A phenylalanine on a helix, flanked by charged residues, marks this site on the nitrate reductase molybdenum cofactor assembly chaperone from Negativicutes. A 70-residue minibinder faces it with three helices. Nothing here is measured: every structure and outcome is a computed prediction.

Target sequence: MPRGVLLMETNRIQTPLLLTSYLFEYPSADWWEGVPTHAAAVVDVERPQSREVFEEFFGYIGETERQEFEDAYVRAFDFSQNTNLYLTTHNRTDFGKQSEEMLRYKQLFLDAGYDLERELPDYLPALLELAAAVPERTSLHILHEIQPKLELLRDRLIEAKLPYAFLLDVVLTEASALEGRTA

Starting binder: FEEQIALLMEVLDFEEPDELYDWLNERLDIKVSRYDKYVGNGKIDELPLEEAERIEQAKELIEAVAEKMN

Folding the sequences together gives this model.
């Protein structure tokens, strides 16, 4: 087995990033069908503190009526500008700056050879999925590029008392821990 | 609207305004569908003013794109 292939495909924070991406997606019928598979993947999360956050979030899903969970999602991410999942919208006073950020995020996908397929490049789940699909060094670069927006969104989720804030804590701590091991 | 259209066409790699028109309508339909479901659950009686304004702005953008189509 080629050693280079394993090195290019190894990303120790892949699972936390994929789980976070999934949990920020709209809870469609297909999404609900995926809950058992994604909940099972939590065992692969290496860091105990991160694993506990996912365990608690899936517990929240199981303890919450489906309609109530879906309504909370729509209120938080479809109808609130403050917690919007399209990261460049959080600086809405300058179209020029938003355009520059949008194109910069698109470049992250282009540099990795990823096709967005009809999604805007500032969509948080897409960026997390990208970060999970690339080698660790590139993953950290992507996460560092979007880190100010992640911190802003996390703070807004905390202020709104939404459990999704803990998922962003996982992303930030996984990136920080990974950087300490690869630096 | 000209700058927004140009940005979206570049970001989404669309070559023709028709593609952006279809994309915008699809996204608006999704947003409205989620709103209708949320209202049907008895959570609110009507769309908040700020959200209604954003939906109207989206419709205006769609009309502007339509004017660029053959």
């Amino acid at each position: 087995m080629p050693r280079g292939v394993l090195l290019m495909e190894t990303n120790r924070i892949q699972t936390p990033l994929l789980l976070t991406s999934y949990l920020f997606e709209y809870p469609s019928a297909d999404w609900w069908e995926g809950v058992p598979t994604h909940a099972a993947a939590v065992v692969d999360v290496e860091r105990p503190q991160s694993r506990e956050v996912f365990e608690e979030f899936f517990g929240y899903i199981g303890e919450t009526e489906r309609q109530e969970f879906e309504d909370a999602y729509v209120r938080a991410f479809d109808f609130s500008q403050n917690t919007n999942l399209y990261l460049t919208t959080h600086n809405r006073t300058d179209f020029g700056k938003q355009s520059e950020e949008m194109l910069r995020y698109k470049q992250l996908f282009l540099d990795a050879g990823y096709d967005l397929e009809r999604e805007l490049p500032d969509y948080l789940p897409a960026l997390l999925e990208l970060a999970a699909a690339v080698p660790e060094r590139t993953s950290l670069h992507i996460l560092h590029e979007i880190q100010p927006k992640l911190e802003l969104l996390r703070d807004r989720l905390i202020e709104a008392k939404l459990p999704y804030a803990f998922l962003l804590d996982v992303v930030l701590t996984e990136a920080s821990a990974l950087e300490g091991r690869t630096a | 609207f000209e700058e927004q259209i140009a940005l979206l066409m570049e970001v989404l790699d669309f070559e023709e305004p028709d593609e952006l028109y279809d994309w915008l309508n699809e996204r608006l339909d999704i947003k409205v569908s989620r709103y209708d479901k949320y209202v049907g659950n008895g959570k609110i009686d009507e769309l908040p003013l700020e959200e209604a304004e954003r939906i109207e702005q989206a419709k205006e953008l769609i009309e502007a794109v339509a004017e660029k189509m053959n």

Each candidate changes the binder and is compared with the working design, the best one so far.

## Position 47

What does Leu47Gln do? The leucine, on binder helix 3, rests against that phenylalanine, target Phe79. The candidate is predicted to bind more tightly and becomes the working design. Gln47 makes no lasting contact, while binder Arg54 trades a hydrogen bond to target Gln81 for one to the Phe79 backbone. The benefit may be indirect.

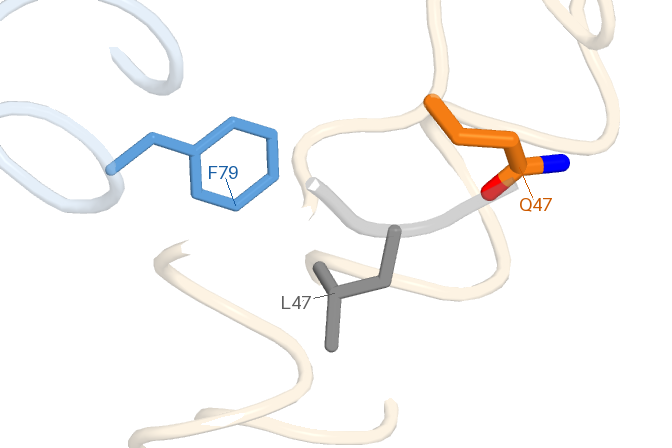
Leu47Gln beside target Phe79, with the old side chain gray, the new one orange and target residues blue. Dashes in these pictures mark polar contacts in a single prediction; the text counts only contacts that most of the models share.

## Positions 10 and 18

How does Glu10Val/Asp18Glu fare? Glu10, on helix 1, touches target Leu103 and makes a backbone hydrogen bond with target Lys106; Asp18 has no steady partner. Predicted binding is about the same. Val10 only grazes those residues and Glu18 stays free, suggesting that Glu10's contacts are dispensable.

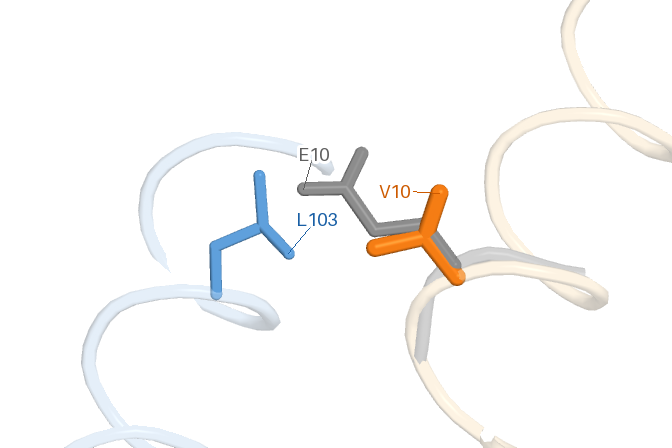
Glu10Val beside target Leu103.

## Position 38

What follows from Tyr38Lys? This helix 2 ring lies across target Asp71, Val74, Arg75 and Phe79. The change is predicted to weaken binding, with lysine reaching only Asp71. A slim, charged chain probably cannot cover the patch as a ring does.

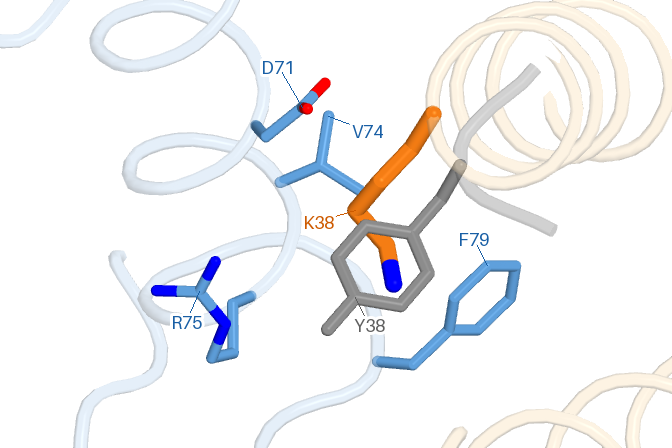
Tyr38Lys with target Asp71, Val74, Arg75 and Phe79.

## Position 51

What about Glu51Arg? The glutamate, on helix 3, leans on target Phe79. This candidate is a poorer predicted binder. Arginine keeps that contact, though binder Lys43 loses its salt bridge to target Asp71. Positive charge may be unwelcome here, but the contacts do not settle why.

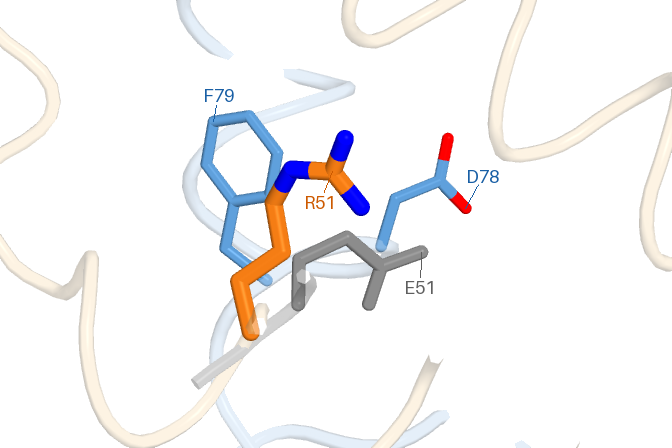
Glu51Arg near target Asp78 and Phe79.

## Positions 3 and 35

What effect does Glu3Leu/Tyr35Phe have? Glu3, on helix 1, touches target Phe95, and Tyr35, on helix 2, touches target Phe79. The pair is predicted to bind more weakly. Both contacts survive, leaving the loss unexplained and attributable to neither change alone.

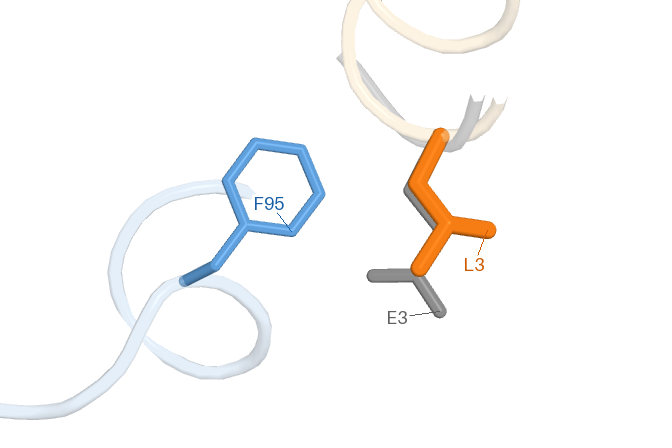
Glu3Leu beside target Phe95.

## Position 34

Where does Arg34Lys lead? The helix 2 arginine lies against target Tyr26 and forms a salt bridge with target Asp78. Predicted binding hardly moves. Lysine keeps both interactions, so either long, positive side chain seems to serve.

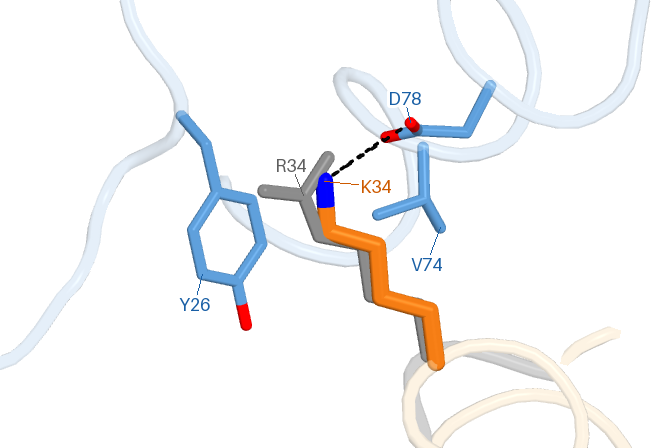
Arg34Lys with target Tyr26, Val74 and Asp78.

## Positions 12 and 50

How does Leu12Phe/Glu50Leu compare? Leu12, on helix 1, meets target loop residues Arg118 and Leu120, while Glu50, on helix 3, brushes target Phe79 and Gln81. The result is a comparable predicted binder. Phe12 adds target Glu119, but Leu50 finds no partner and binder Val11 leaves target Met102. Gains and losses may cancel.

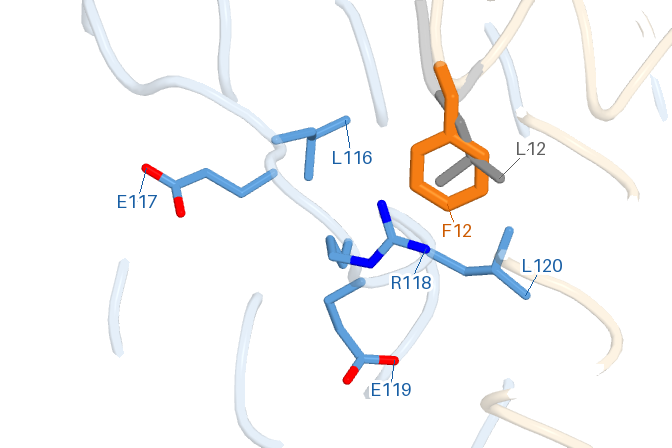
Leu12Phe against the target stretch from Leu116 to Leu120.

## Position 54

What happens with Arg54Pro? This helix 3 arginine hydrogen-bonds to the backbone of target Phe79. Predicted binding stays roughly level. Pro54 and binder Leu49 and Ile55 now touch Phe79, while binder Tyr38 and Glu51 lose it. Proline often disturbs helices, but here repacking may compensate.

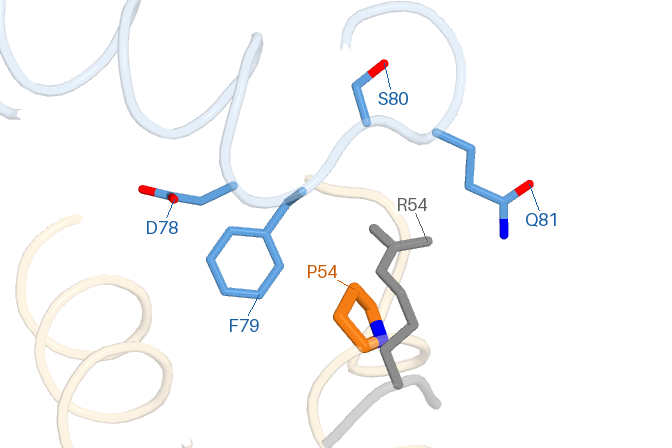
Arg54Pro with target Asp78, Phe79, Ser80 and Gln81.

## Positions 3 and 14

What comes of Glu3Val/Phe14Tyr? Glu3 touches target Phe95, and Phe14, in a binder loop, skims target Arg118. The candidate is predicted to bind far more weakly. Val3 keeps its contact and Tyr14 hydrogen-bonds to Arg118, but binder Glu10 loses its bond to target Lys106, and Lys43 its salt bridge. Valine's poor fit to helices might contribute, though the contacts hardly explain so large a drop.

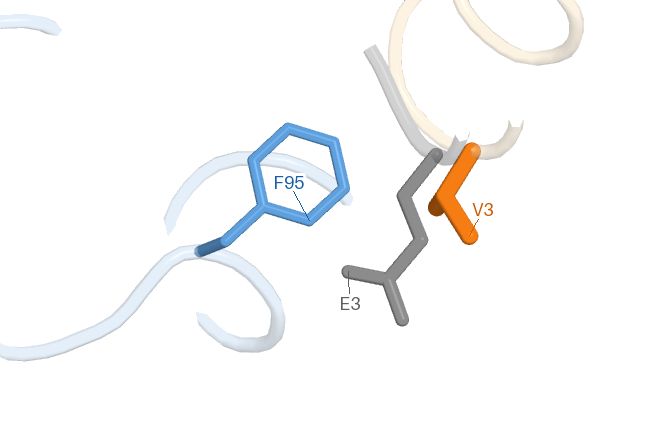
Glu3Val beside target Phe95.

## Positions 3 and 34

And Glu3Leu/Arg34Ser? Glu3 sits against target Phe95, while Arg34 engages target Tyr26 and Asp78. Together the changes are predicted to weaken binding greatly. Leu3 still meets Phe95, but serine is short and uncharged, and the salt bridge disappears. That loss plausibly matters, although Glu3Leu may share responsibility.

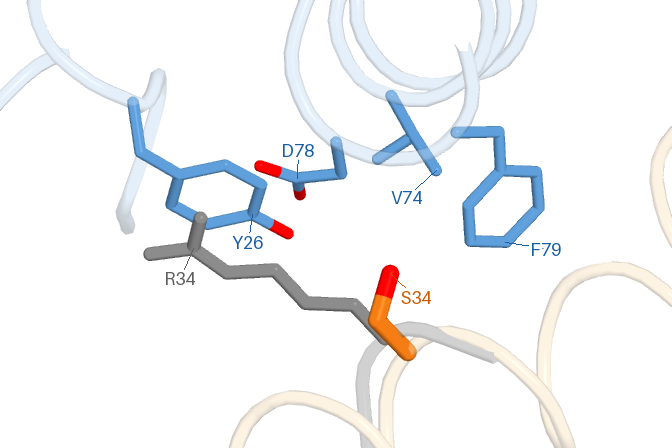
Arg34Ser with target Tyr26, Val74, Asp78 and Phe79.

## Positions 34 and 48

What does Arg34Gly/Pro48Asp bring? Arg34 pairs with target Asp78, and Pro48, on helix 3, rests on target Phe79. The candidate is a poorer predicted binder. Asp48 gains a salt bridge to target Arg75, but glycine gives up the one to Asp78, and binder Asn41 and Lys43 lose their bonds to target Asp71. The losses along and just after helix 2 apparently outweigh the gain.

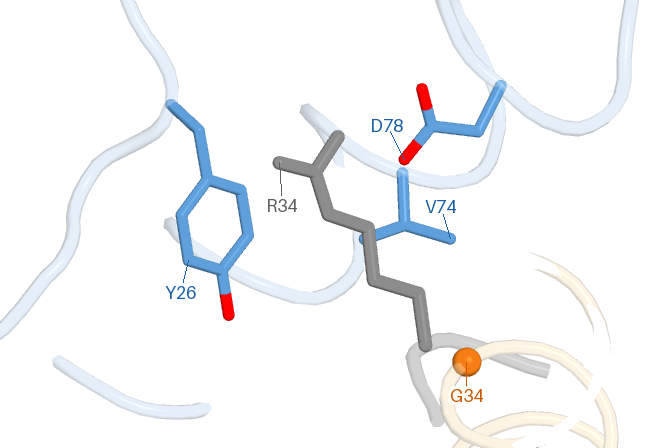
Arg34Gly near target Tyr26, Val74 and Asp78.

## Positions 3 and 10

How does Glu3Met/Glu10Tyr turn out? These helix 1 glutamates contact the target at Phe95 and at Leu103 and Lys106, respectively. The pair is predicted to bind more weakly. Met3 loses Phe95, and Tyr10 keeps Leu103 without the Lys106 bond. Since the Val10 candidate manages without that bond, position 3 or tyrosine's bulk is the likelier cause.

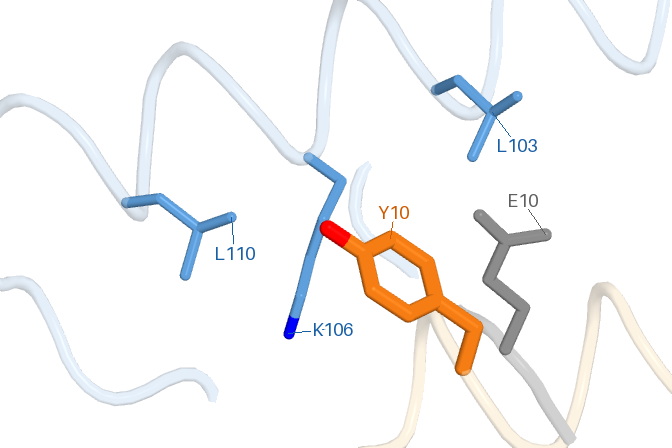
Glu10Tyr with target Leu103, Lys106 and Leu110.

## Positions 38 and 48

What is the effect of Tyr38Phe/Pro48Thr? Tyr38 covers target Asp71, Val74, Arg75 and Phe79, and Pro48 also touches Phe79. The pair is predicted to strengthen binding and joins Leu47Gln in the working design. Both new residues keep those contacts, and binder Gln47 now hydrogen-bonds to the side chain and backbone of Arg75. Removing the hydroxyl or the rigid proline may let this region settle, but neither change is tested alone.

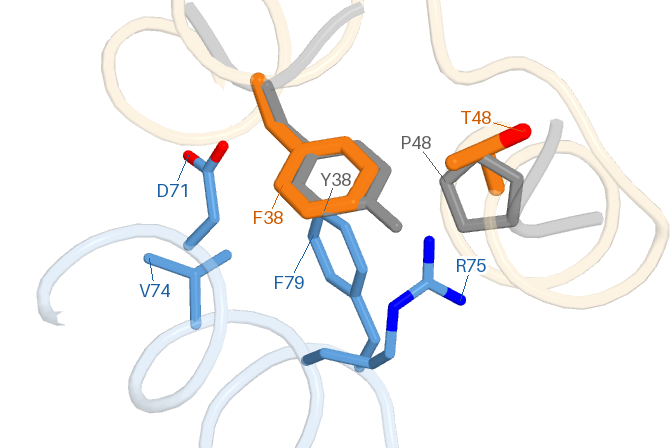
Tyr38Phe/Pro48Thr with target Asp71, Val74, Arg75 and Phe79.

## Positions 47 and 55

How does Gln47Leu/Ile55Leu behave? Gln47 bonds to target Arg75 and touches target Phe79; its helix 3 neighbor Ile55 has no steady partner. Predicted binding is essentially unchanged. Leu47 simply rests against Arg75, and Leu55 stays off the target. Glutamine's earlier advantage therefore seems to depend on its surroundings.

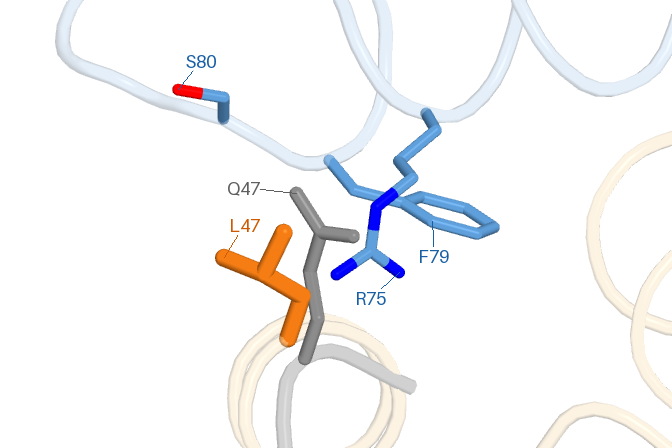
Gln47Leu with target Arg75, Phe79 and Ser80.

## Positions 7 and 51

What about Leu7Phe/Glu51Gln? Leu7, on helix 1, meets target Phe95, Ser99 and Leu103, while Glu51 meets target Phe79. This candidate is predicted to bind about as tightly. Phe7 exchanges Leu103 for target Met102, and Gln51 keeps Phe79. Position 7 appears to accept either hydrophobic residue, and position 51 seems not to need its negative charge.

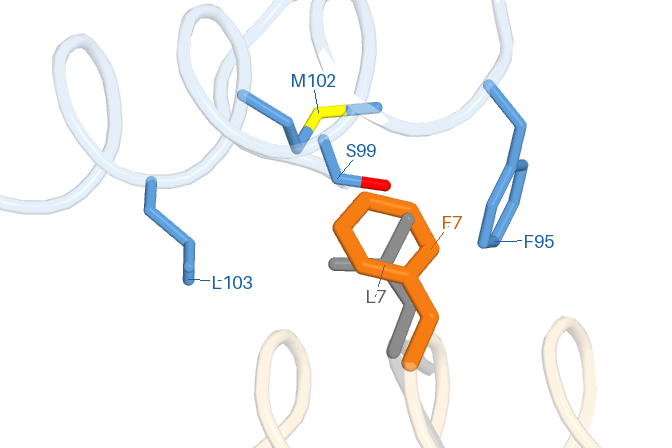
Leu7Phe with target Phe95, Ser99, Met102 and Leu103.

## Positions 10 and 37

What results from Glu10Asn/Lys37Pro? Glu10 contacts target Leu103 and Lys106, and Lys37, on helix 2, forms a salt bridge with target Glu70. The candidate is a much poorer predicted binder. Asn10 keeps only the Lys106 bond, the Glu70 bridge vanishes, and binder Phe38 loses target Asp71, Val74 and Arg75. Proline probably distorts the helix beside that ring, though Asn10 may contribute.

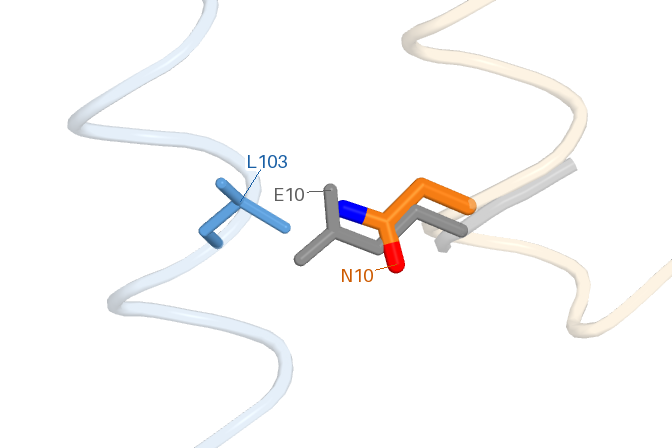
Glu10Asn beside target Leu103.

## Positions 31 and 34

How does Lys31Glu/Arg34Glu fare? On helix 2, Lys31 only brushes target Asp78, while Arg34 forms a salt bridge with it. The changes are predicted to weaken binding. Glu31 has no partner, Glu34 puts negative charge close to Asp78, and binder Arg27 loses its bridge to target Glu119. Repulsion in place of attraction is a likely cause.

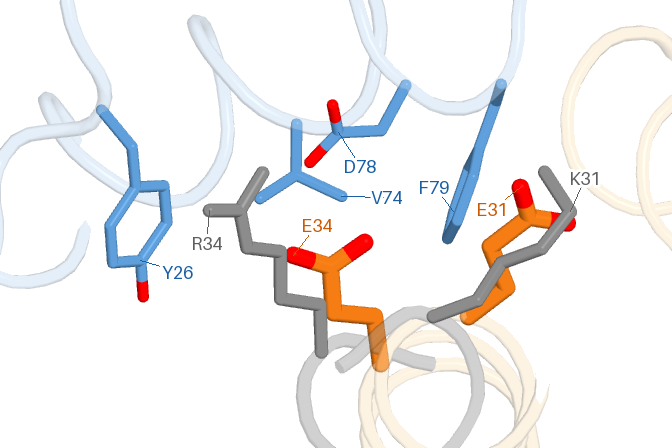
Lys31Glu/Arg34Glu with target Tyr26, Val74, Asp78 and Phe79.

## What the predictions favor

The best design overall carries Tyr38Phe/Leu47Gln/Pro48Thr. It is a better predicted binder than the start, and its interface is modelled with confidence.

Final binder: FEEQIALLMEVLDFEEPDELYDWLNERLDIKVSRYDKFVGNGKIDEQTLEEAERIEQAKELIEAVAEKMN

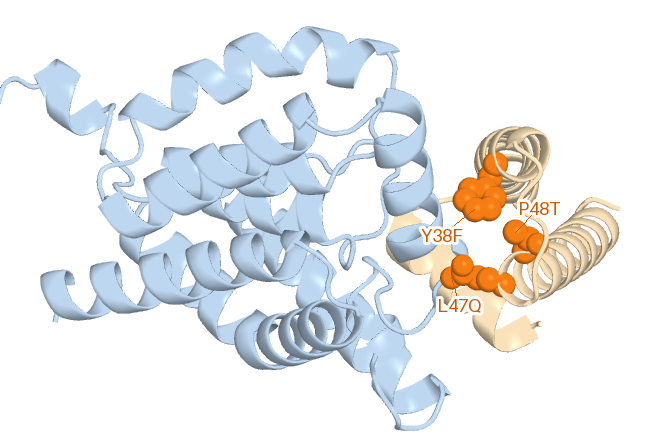
The final complex, with the target pale blue, the binder pale orange and the side chains that differ from the start as orange spheres.

The predictions favor an aromatic ring at binder position 38, covering target Asp71, Val74, Arg75 and Phe79. Binder Tyr35, Thr48 and Glu51 also surround Phe79, with Gln47 bonding to Arg75, although leucine there does about as well in the presence of Leu55. Position 34 suits arginine or lysine opposite target Asp78, and Lys37 supplies a positive partner for target Glu70.

On helix 1, hydrophobic residues at 7, 11 and 12 cover the target from Phe95 to Pro121, and phenylalanine appears tolerated at 7 and 12. Binder Asp13, Trp23 and Arg27, never varied, engage target Lys106, Arg118 and Glu119, respectively. Glu3 is best kept, since every candidate replacing it is a poorer predicted binder, though each carries a second change.

The predictions argue against lysine at 38 and arginine at 51. On evidence from paired changes, they also discourage proline at 37 and small or acidic residues at 34.